User: How does this starting minibinder sit on its target, the ribonuclease P protein component from Verrucomicrobiota?

Target: MRFGKINRLRLAKDFELVKADSTKADCSAFVFYLRPAPERGFSRLAVVTGRRIGCAVERNRARRIIREIFRKTAPEFETACDIIVFMRRGWEKFDFRALEAKFAKAARRALSQKRDAKI

Starting design: MSAAKLRRLLRILLRAARESGMDENAVKKIEEELLKYIHDSKGFVEKAEELLMKYEPNFVDDDDLEGTLQYLFMMYYMGVEDDEEEEEHQ

Structure prediction before any mutation:
Amino acid sequence: MRFGKINRLRLAKDFELVKADSTKADCSAFVFYLRPAPERGFSRLAVVTGRRIGCAVERNRARRIIREIFRKTAPEFETACDIIVFMRRGWEKFDFRALEAKFAKAARRALSQKRDAKI
Amino acid sequence: MSAAKLRRLLRILLRAARESGMDENAVKKIEEELLKYIHDSKGFVEKAEELLMKYEPNFVDDDDLEGTLQYLFMMYYMGVEDDEEEEEHQ
Repeated sequence: MRFGKINRLRLAKDFELVKADSTKADCSAFVFYLRPAPERGFSRLAVVTGRRIGCAVERNRARRIIREIFRKTAPEFETACDIIVFMRRGWEKFDFRALEAKFAKAARRALSQKRDAKI
Repeated sequence: MSAAKLRRLLRILLRAARESGMDENAVKKIEEELLKYIHDSKGFVEKAEELLMKYEPNFVDDDDLEGTLQYLFMMYYMGVEDDEEEEEHQ
């Protein structure tokens, strides 16, 4: 799966919806937000980097890494999801496998919590 | 958000727009319009998205410009400003 334009979460309304109906997890390297979006046939991601993360090169690298993790992980989701990842200073201390594990674990727990909350 | 914080975010947004190659007349128009909302955080955020779509519809292909707008969304909708905007004075 490629990360394409349809996988970009980008509208103000979409961020508002995630605020209203998401599970938040602090993964040290980043803060993770997930809103189940079963009405959509594909998942979306926003990778948000604050100015304190680093220079443009580091911000772009962070975006590329998280997008690659999303590309590998999203096909395993039981339903389409809107995901926001807010990068934190210090994220670069974690290698790809650690970041991937954090992402996958946060997604699994968020989807489990949403099912339980609906009951 | 305070007017002072919105003015800082406006400067950051305009800088990103210029670095992306946006026409200076469009940049000045965006500044003029957003200054009308400096005391209205919701209006500022919504107008910023509207104006970027109007004056630079290809901004969605510019990671830094789109990312700056999304950072504004995170600050307004998610309330993360306290964690990211706080500076350490050591």

Model: Every structure and binding outcome here is computed, not measured. The binder's fourth helix lays Tyr71, Phe73, Met74, Tyr77 and Met78 across a hydrophobic target patch that includes Phe15, Tyr33, Val48 and Phe86. Binder Asp61, Asp63, Asp64 and Glu66 pair with the target's basic Lys5, Arg8, Arg63 and Arg67. This design is the initial baseline.

User: The first round changes the binder's glutamate 49 to phenylalanine, tyrosine 77 to glutamate and methionine 78 to serine. What happens?

Model: It is a large predicted loss, with no reliable pose. Glu49 hydrogen-bonds to the target's Ala12 backbone, which phenylalanine's ring cannot do. Tyr77 and Met78 cover target Phe15 and Val18 respectively, and smaller polar replacements probably cover them poorly.

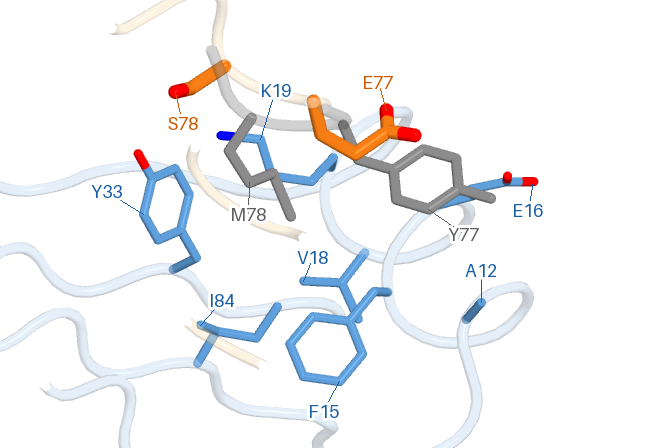
Tyrosine 77 to glutamate and methionine 78 to serine near target Phe15 and Val18, with old side chains gray, new ones orange and target residues blue. These views use one predicted model apiece and draw its polar contacts as dashes; the discussion ignores those that don't recur across predictions.

User: And glutamate 49 to leucine, aspartate 64 to glutamate and glutamate 66 to arginine?

Model: This is expected to reduce affinity sharply, and the placement becomes uncertain. Originally, binder Asp64 pairs with target Arg63, and Glu66 with target Arg8. Reversing the latter charge plausibly causes repulsion, though the substitutions cannot be separated.

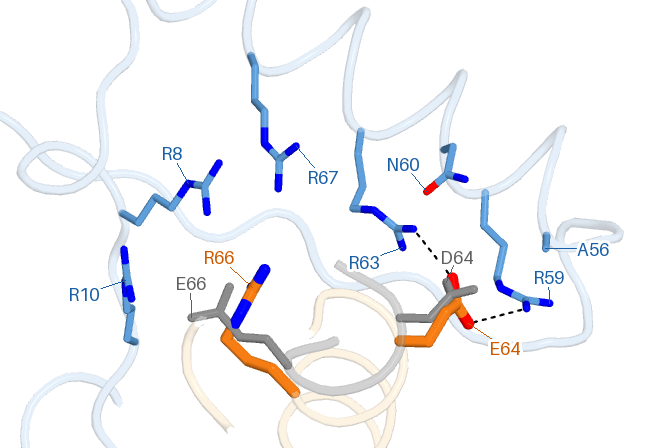
Aspartate 64 to glutamate and glutamate 66 to arginine near target Arg8 and Arg63.

User: What about glutamate 49 to arginine, glutamate 84 to methionine and glutamate 85 to phenylalanine?

Model: The variant underperforms in silico. Arg49 rests against target Leu11 instead of bonding to Ala12. Met84 loses the backbone hydrogen bond to target Arg52, which Phe85 only grazes.

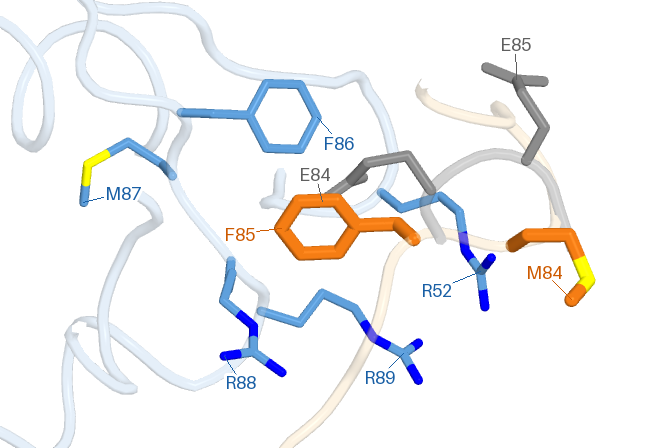
Glutamate 84 to methionine and glutamate 85 to phenylalanine near target Arg52, with the old binder overlaid on the new pose.

User: Glutamate 66 to lysine, glutamine 70 to methionine and glutamate 84 to lysine?

Model: These are expected to hurt. Lys66 replaces a salt bridge with positive charge beside target Arg8 and Arg10, and binder Asp63 also releases Arg8. Met70 still touches target Phe15 but loses glutamine's hydrogen bond to the Leu9 backbone. Lys84 has no lasting contact.

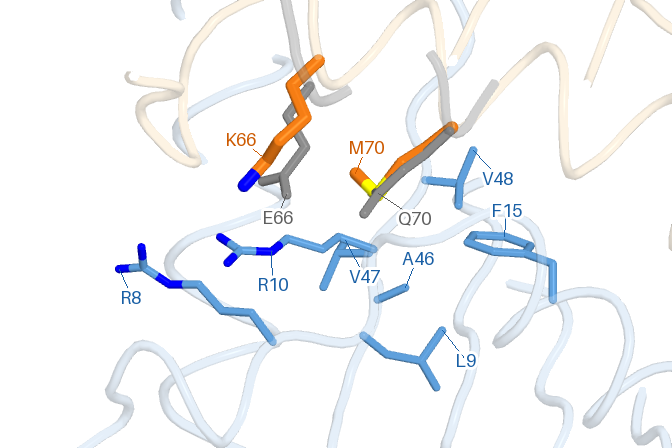
Glutamine 70 to methionine and glutamate 66 to lysine near target Arg8, Leu9 and Arg10.

User: Aspartate 63 to threonine, phenylalanine 73 to leucine and tyrosine 77 to aspartate?

Model: A steep predicted loss follows, without a dependable pose. Threonine lacks the charge with which Asp63 bridges target Arg8 and Arg67, and both rings over target Ala12 and Phe15 disappear. Any of these could contribute.

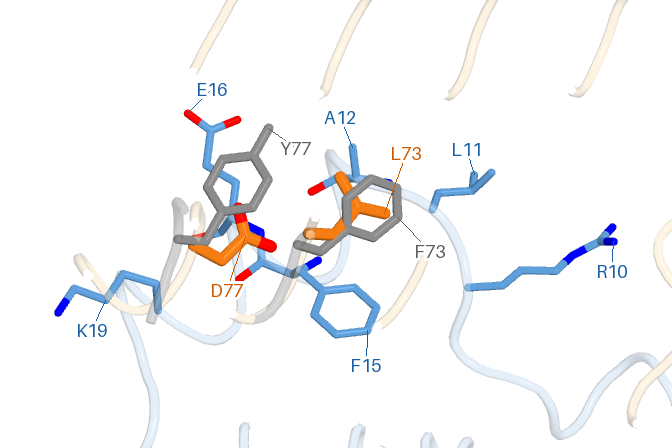
Phenylalanine 73 to leucine and tyrosine 77 to aspartate near target Ala12 and Phe15, with the variant overlaid on the earlier pose.

User: Valine 60 to arginine, phenylalanine 73 to tyrosine and tyrosine 77 to glutamate?

Model: Together they are expected to reduce affinity. Tyr73 keeps the old packing, but Arg60 sits beside target Arg10, and Glu77 beside target Glu16. These like charges may outweigh Glu77's new backbone hydrogen bond with target Lys19.

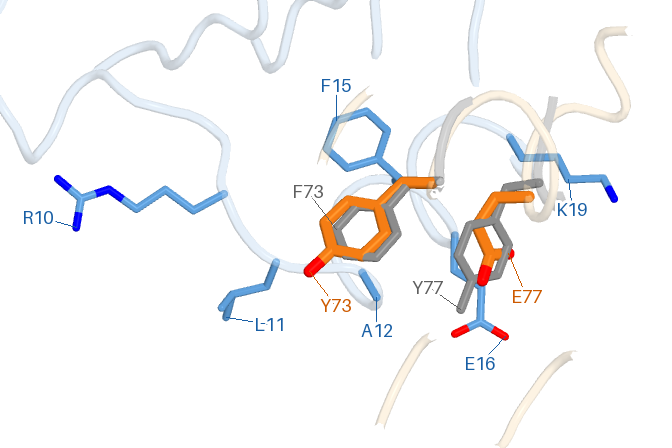
Tyrosine 77 to glutamate and phenylalanine 73 to tyrosine near target Phe15, Glu16 and Lys19.

User: Glutamate 86 to aspartate alone?

Model: Predicted affinity is essentially unchanged, so the baseline stays. Glu86 only brushes target Arg52, and losing that touch apparently costs little.

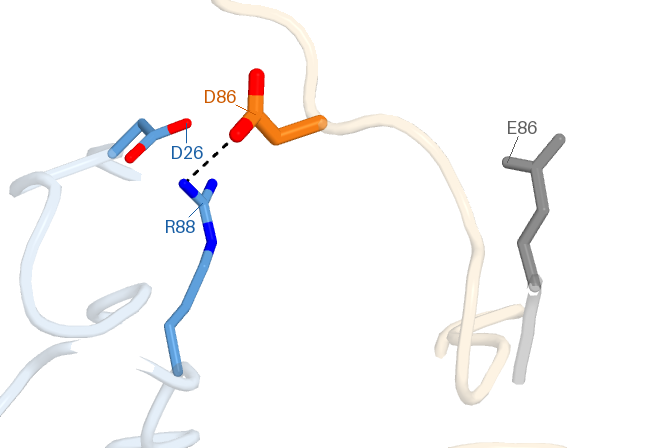
Glutamate 86 to aspartate near target Asp26 and Arg88, with the old binder overlaid on the new pose.

User: Phenylalanine 73 to methionine, tyrosine 77 to phenylalanine and glutamate 84 to glutamine?

Model: The set is expected to hurt badly and yields no trustworthy pose. It alters both residues covering target Ala12 and Phe15 and removes a charge near Arg52, but the starting contacts don't explain so large a drop.

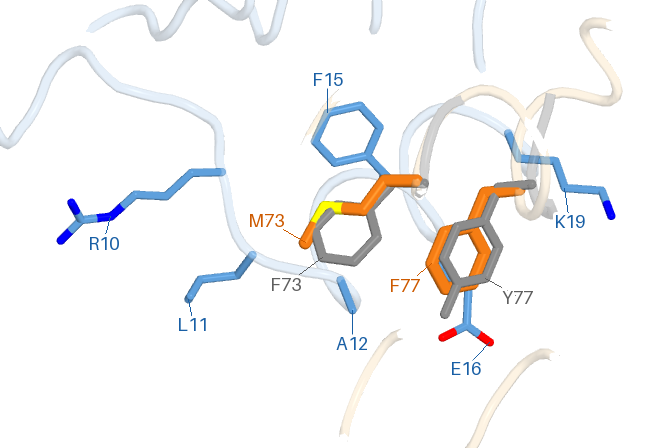
Tyrosine 77 to phenylalanine and phenylalanine 73 to methionine near target Ala12 and Phe15.

User: Phenylalanine 59 to tyrosine alone?

Model: This is a predicted gain, and it becomes the baseline. The substitution adds a hydroxyl in a binder loop. Neither ring contacts the target consistently here, so the contacts leave the gain unexplained.

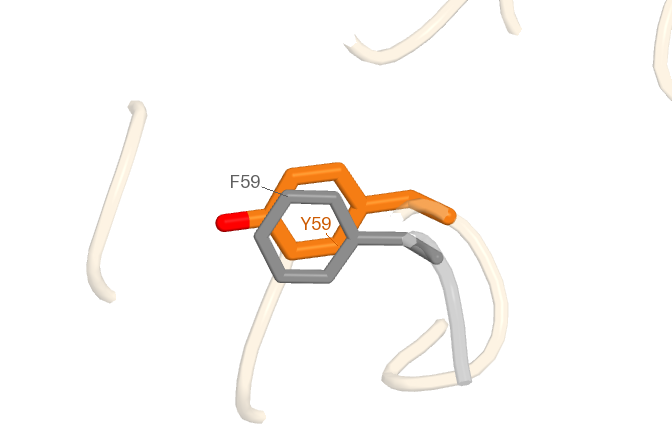
Phenylalanine 59 to tyrosine, with no target residue near enough to draw.

User: Serine 20 to alanine, valine 60 to glycine and methionine 78 to phenylalanine?

Model: The combination outperforms the baseline in silico and replaces it. Phe78 keeps methionine's contacts with target Val18, Lys19 and Tyr33 and also reaches Ile84, perhaps filling the patch better. Gly60 trades packing against target Arg10 for a backbone hydrogen bond to Arg8. Position 20 stays off the interface, and no substitution can be credited alone.

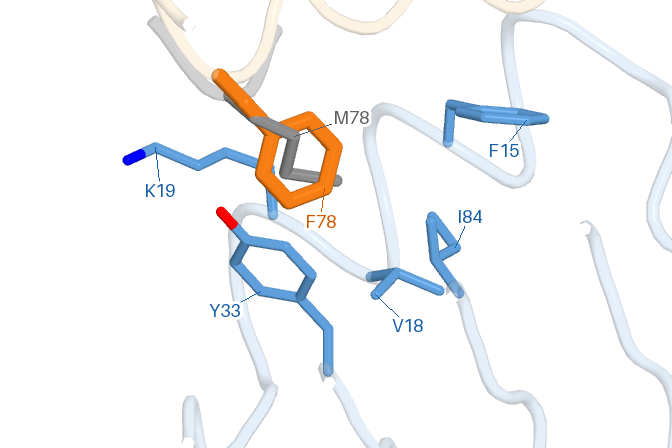
Methionine 78 to phenylalanine near target Val18, Tyr33 and Ile84.

User: Glutamate 46 to leucine, methionine 53 to glutamate and methionine 74 to phenylalanine?

Model: These are expected to enhance affinity, and all carry forward. Glu53 turns a glancing contact into a salt bridge with target Arg10. Phe74 meets the same target residues as methionine, including Phe15, Tyr33 and Phe86, which may suit a ring. Leu46 just grazes target Ala12. The gain comes despite lost contacts, including binder Glu19's salt bridge with target Arg51.

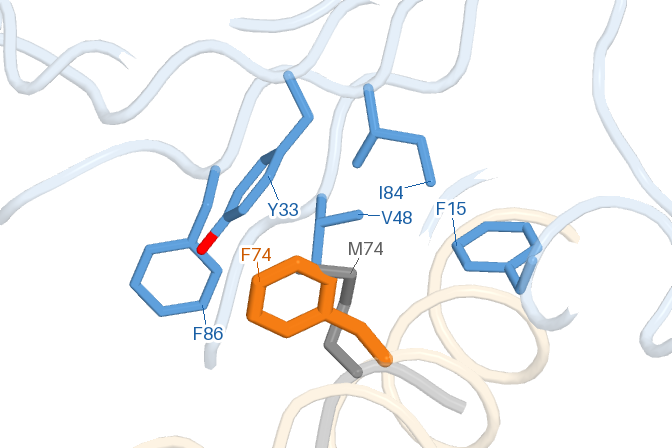
Methionine 74 to phenylalanine near target Phe15, Tyr33 and Phe86.

User: Threonine 68 to isoleucine, phenylalanine 73 to methionine and glutamate 85 to aspartate?

Model: The result is a predicted loss. Met73 retains the ring's partners and Ile68 gives up little, but the shorter Asp85 loses a salt bridge with target Arg52. Binder Asp63 also loses target Arg8, so weaker charge pairing may be responsible.

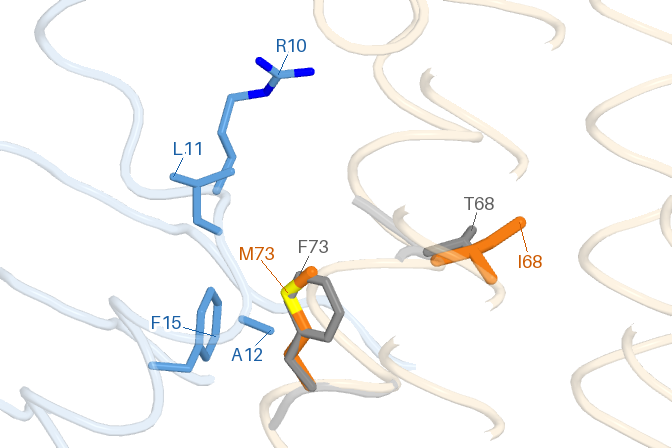
Phenylalanine 73 to methionine and threonine 68 to isoleucine, with target Leu11, Ala12 and Phe15.

User: Aspartate 61 to asparagine alone?

Model: It ties with the baseline in silico and is not kept. The salt bridge with target Lys5 fades to a light touch, suggesting that this pair is dispensable.

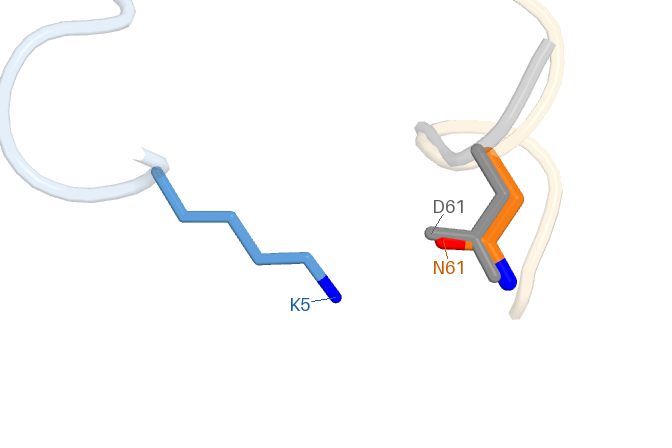
Aspartate 61 to asparagine near target Lys5.

User: Glutamate 49 to aspartate, tyrosine 71 to glutamate and glutamate 88 to leucine?

Model: This round underperforms in silico. Asp49 preserves the bond to target Ala12, and position 88 has no stable contact either way. Glu71 only skims target Val48, Thr49 and Gly50, where tyrosine lies snugly, making lost packing a likely cause.

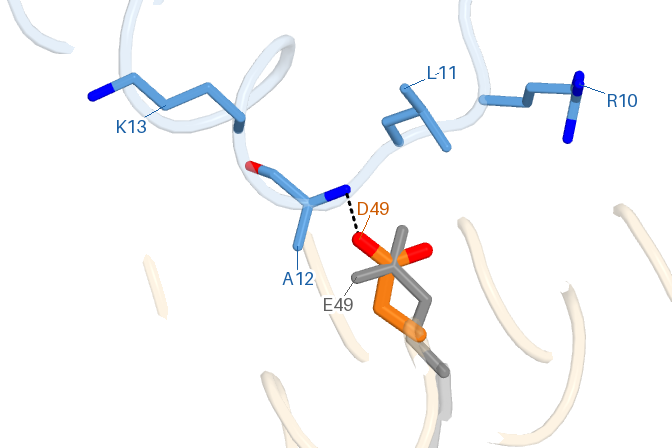
Glutamate 49 to aspartate near target Leu11 and Ala12.

User: Aspartate 63 to glycine, phenylalanine 73 to aspartate and glutamate 84 to asparagine?

Model: They are expected to reduce affinity greatly. Gly63 forfeits the salt bridges with target Arg8 and Arg67. Asp73 loses target Leu11 and puts charge against hydrophobic Phe15, probably an additional cost. Asn84 gives up only a faint contact.

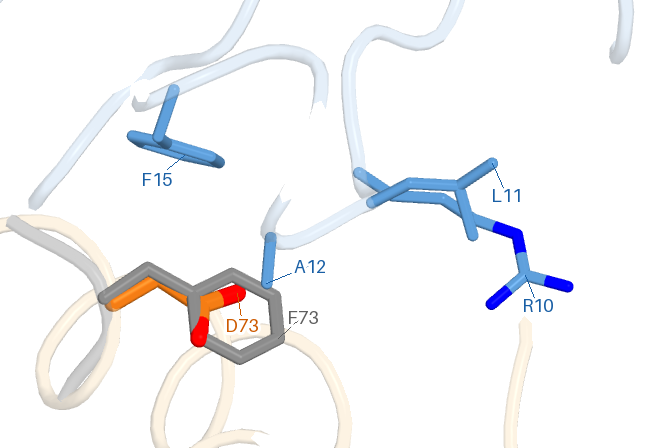
Phenylalanine 73 to aspartate near target Leu11 and Phe15.

User: Alanine 16 to glutamine, tyrosine 77 to phenylalanine and phenylalanine 78 to methionine?

Model: The trio is expected to hurt. Position 16 stays clear of the target, and Phe77 keeps tyrosine's partners. Met78 no longer reaches target Ile84, which is consistent with a preference for the ring without proving it.

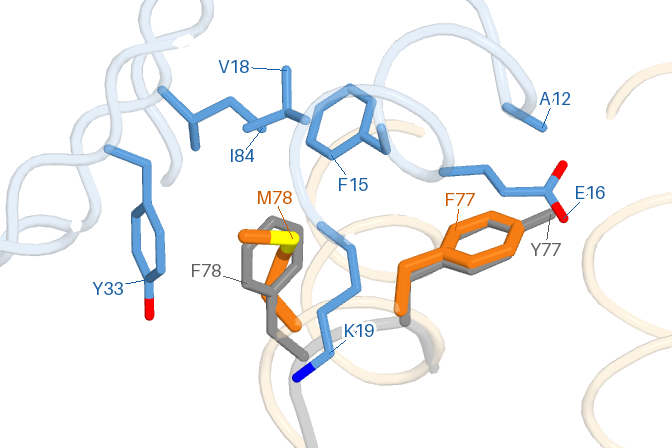
Phenylalanine 78 to methionine and tyrosine 77 to phenylalanine near target Phe15 and Ile84.

User: Glutamate 49 to leucine alone?

Model: That is a predicted loss. Leucine cannot make the hydrogen bond to the target's Ala12 backbone and only brushes Arg10 and Leu11. As the sole substitution, it suggests that this polar contact matters.

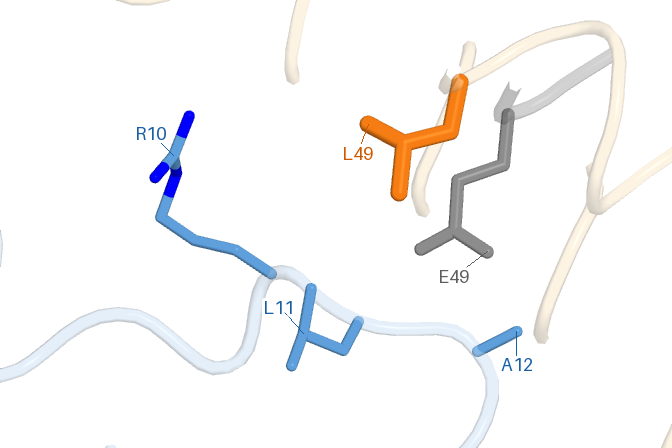
Glutamate 49 to leucine near target Arg10, Leu11 and Ala12.

User: Isoleucine 12 to aspartate, aspartate 64 to tyrosine and tyrosine 71 to aspartate?

Model: The design underperforms in silico. Asp12 gains a salt bridge with target Arg51, and Asp71 a hydrogen bond to the target's Gly50 backbone. These apparently fail to offset the loss of Tyr71's packing and of Asp64's salt bridges with target Arg59 and Arg63.

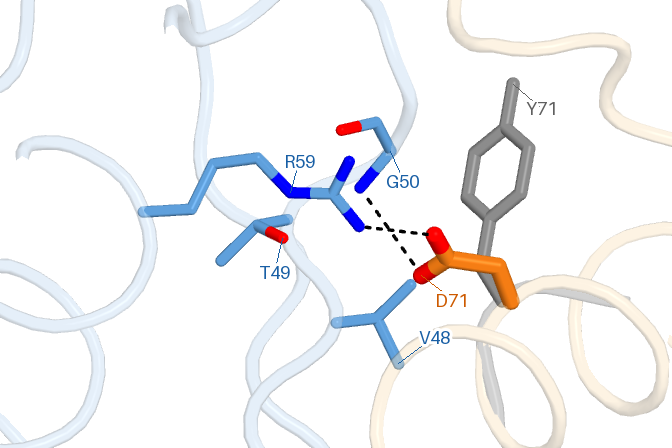
Tyrosine 71 to aspartate near target Val48, Thr49 and Gly50.

User: Which design comes out best, and what does this target want?

Model: The best comes from round eleven, a large predicted gain over the start with a confidently modelled interface. It carries Ala20, Leu46, Glu53, Tyr59, Gly60, Phe74 and Phe78, and here Tyr59 hydrogen-bonds to target Arg10.

Final design: MSAAKLRRLLRILLRAAREAGMDENAVKKIEEELLKYIHDSKGFVLKAEELLEKYEPNYGDDDDLEGTLQYLFFMYYFGVEDDEEEEEHQ

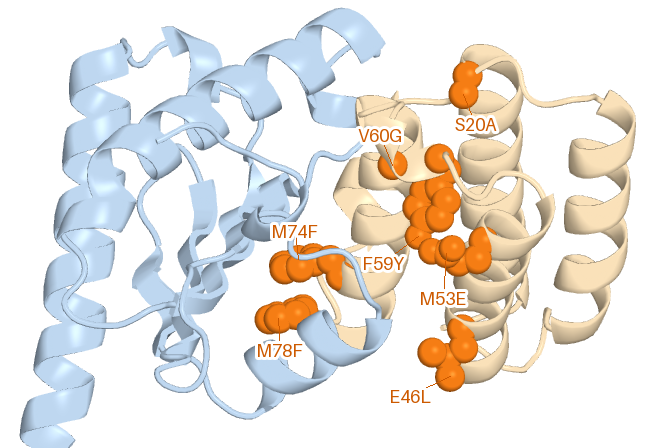
The final complex, with the target pale blue, the binder pale orange and side chains that differ from the start as orange spheres.

The predictions favor aromatic side chains at binder positions 71, 73, 74, 77 and 78, covering the target's hydrophobic patch around Phe15, Tyr33 and Val48. Around them, they favor acids at binder positions 53, 63, 64, 66 and 85, facing target arginines. They also favor hydrogen bonds to the target's backbone from binder Glu49 and Gln70, and tyrosine at binder position 59. Only positions 49 and 59 have single-substitution support; the other preferences are inferred from combined changes.

The predictions disfavor positive charge near target Arg8 and Arg10, acids or small polar residues replacing the binder's rings, and side chains at binder position 49 that lose the hydrogen bond to target Ala12.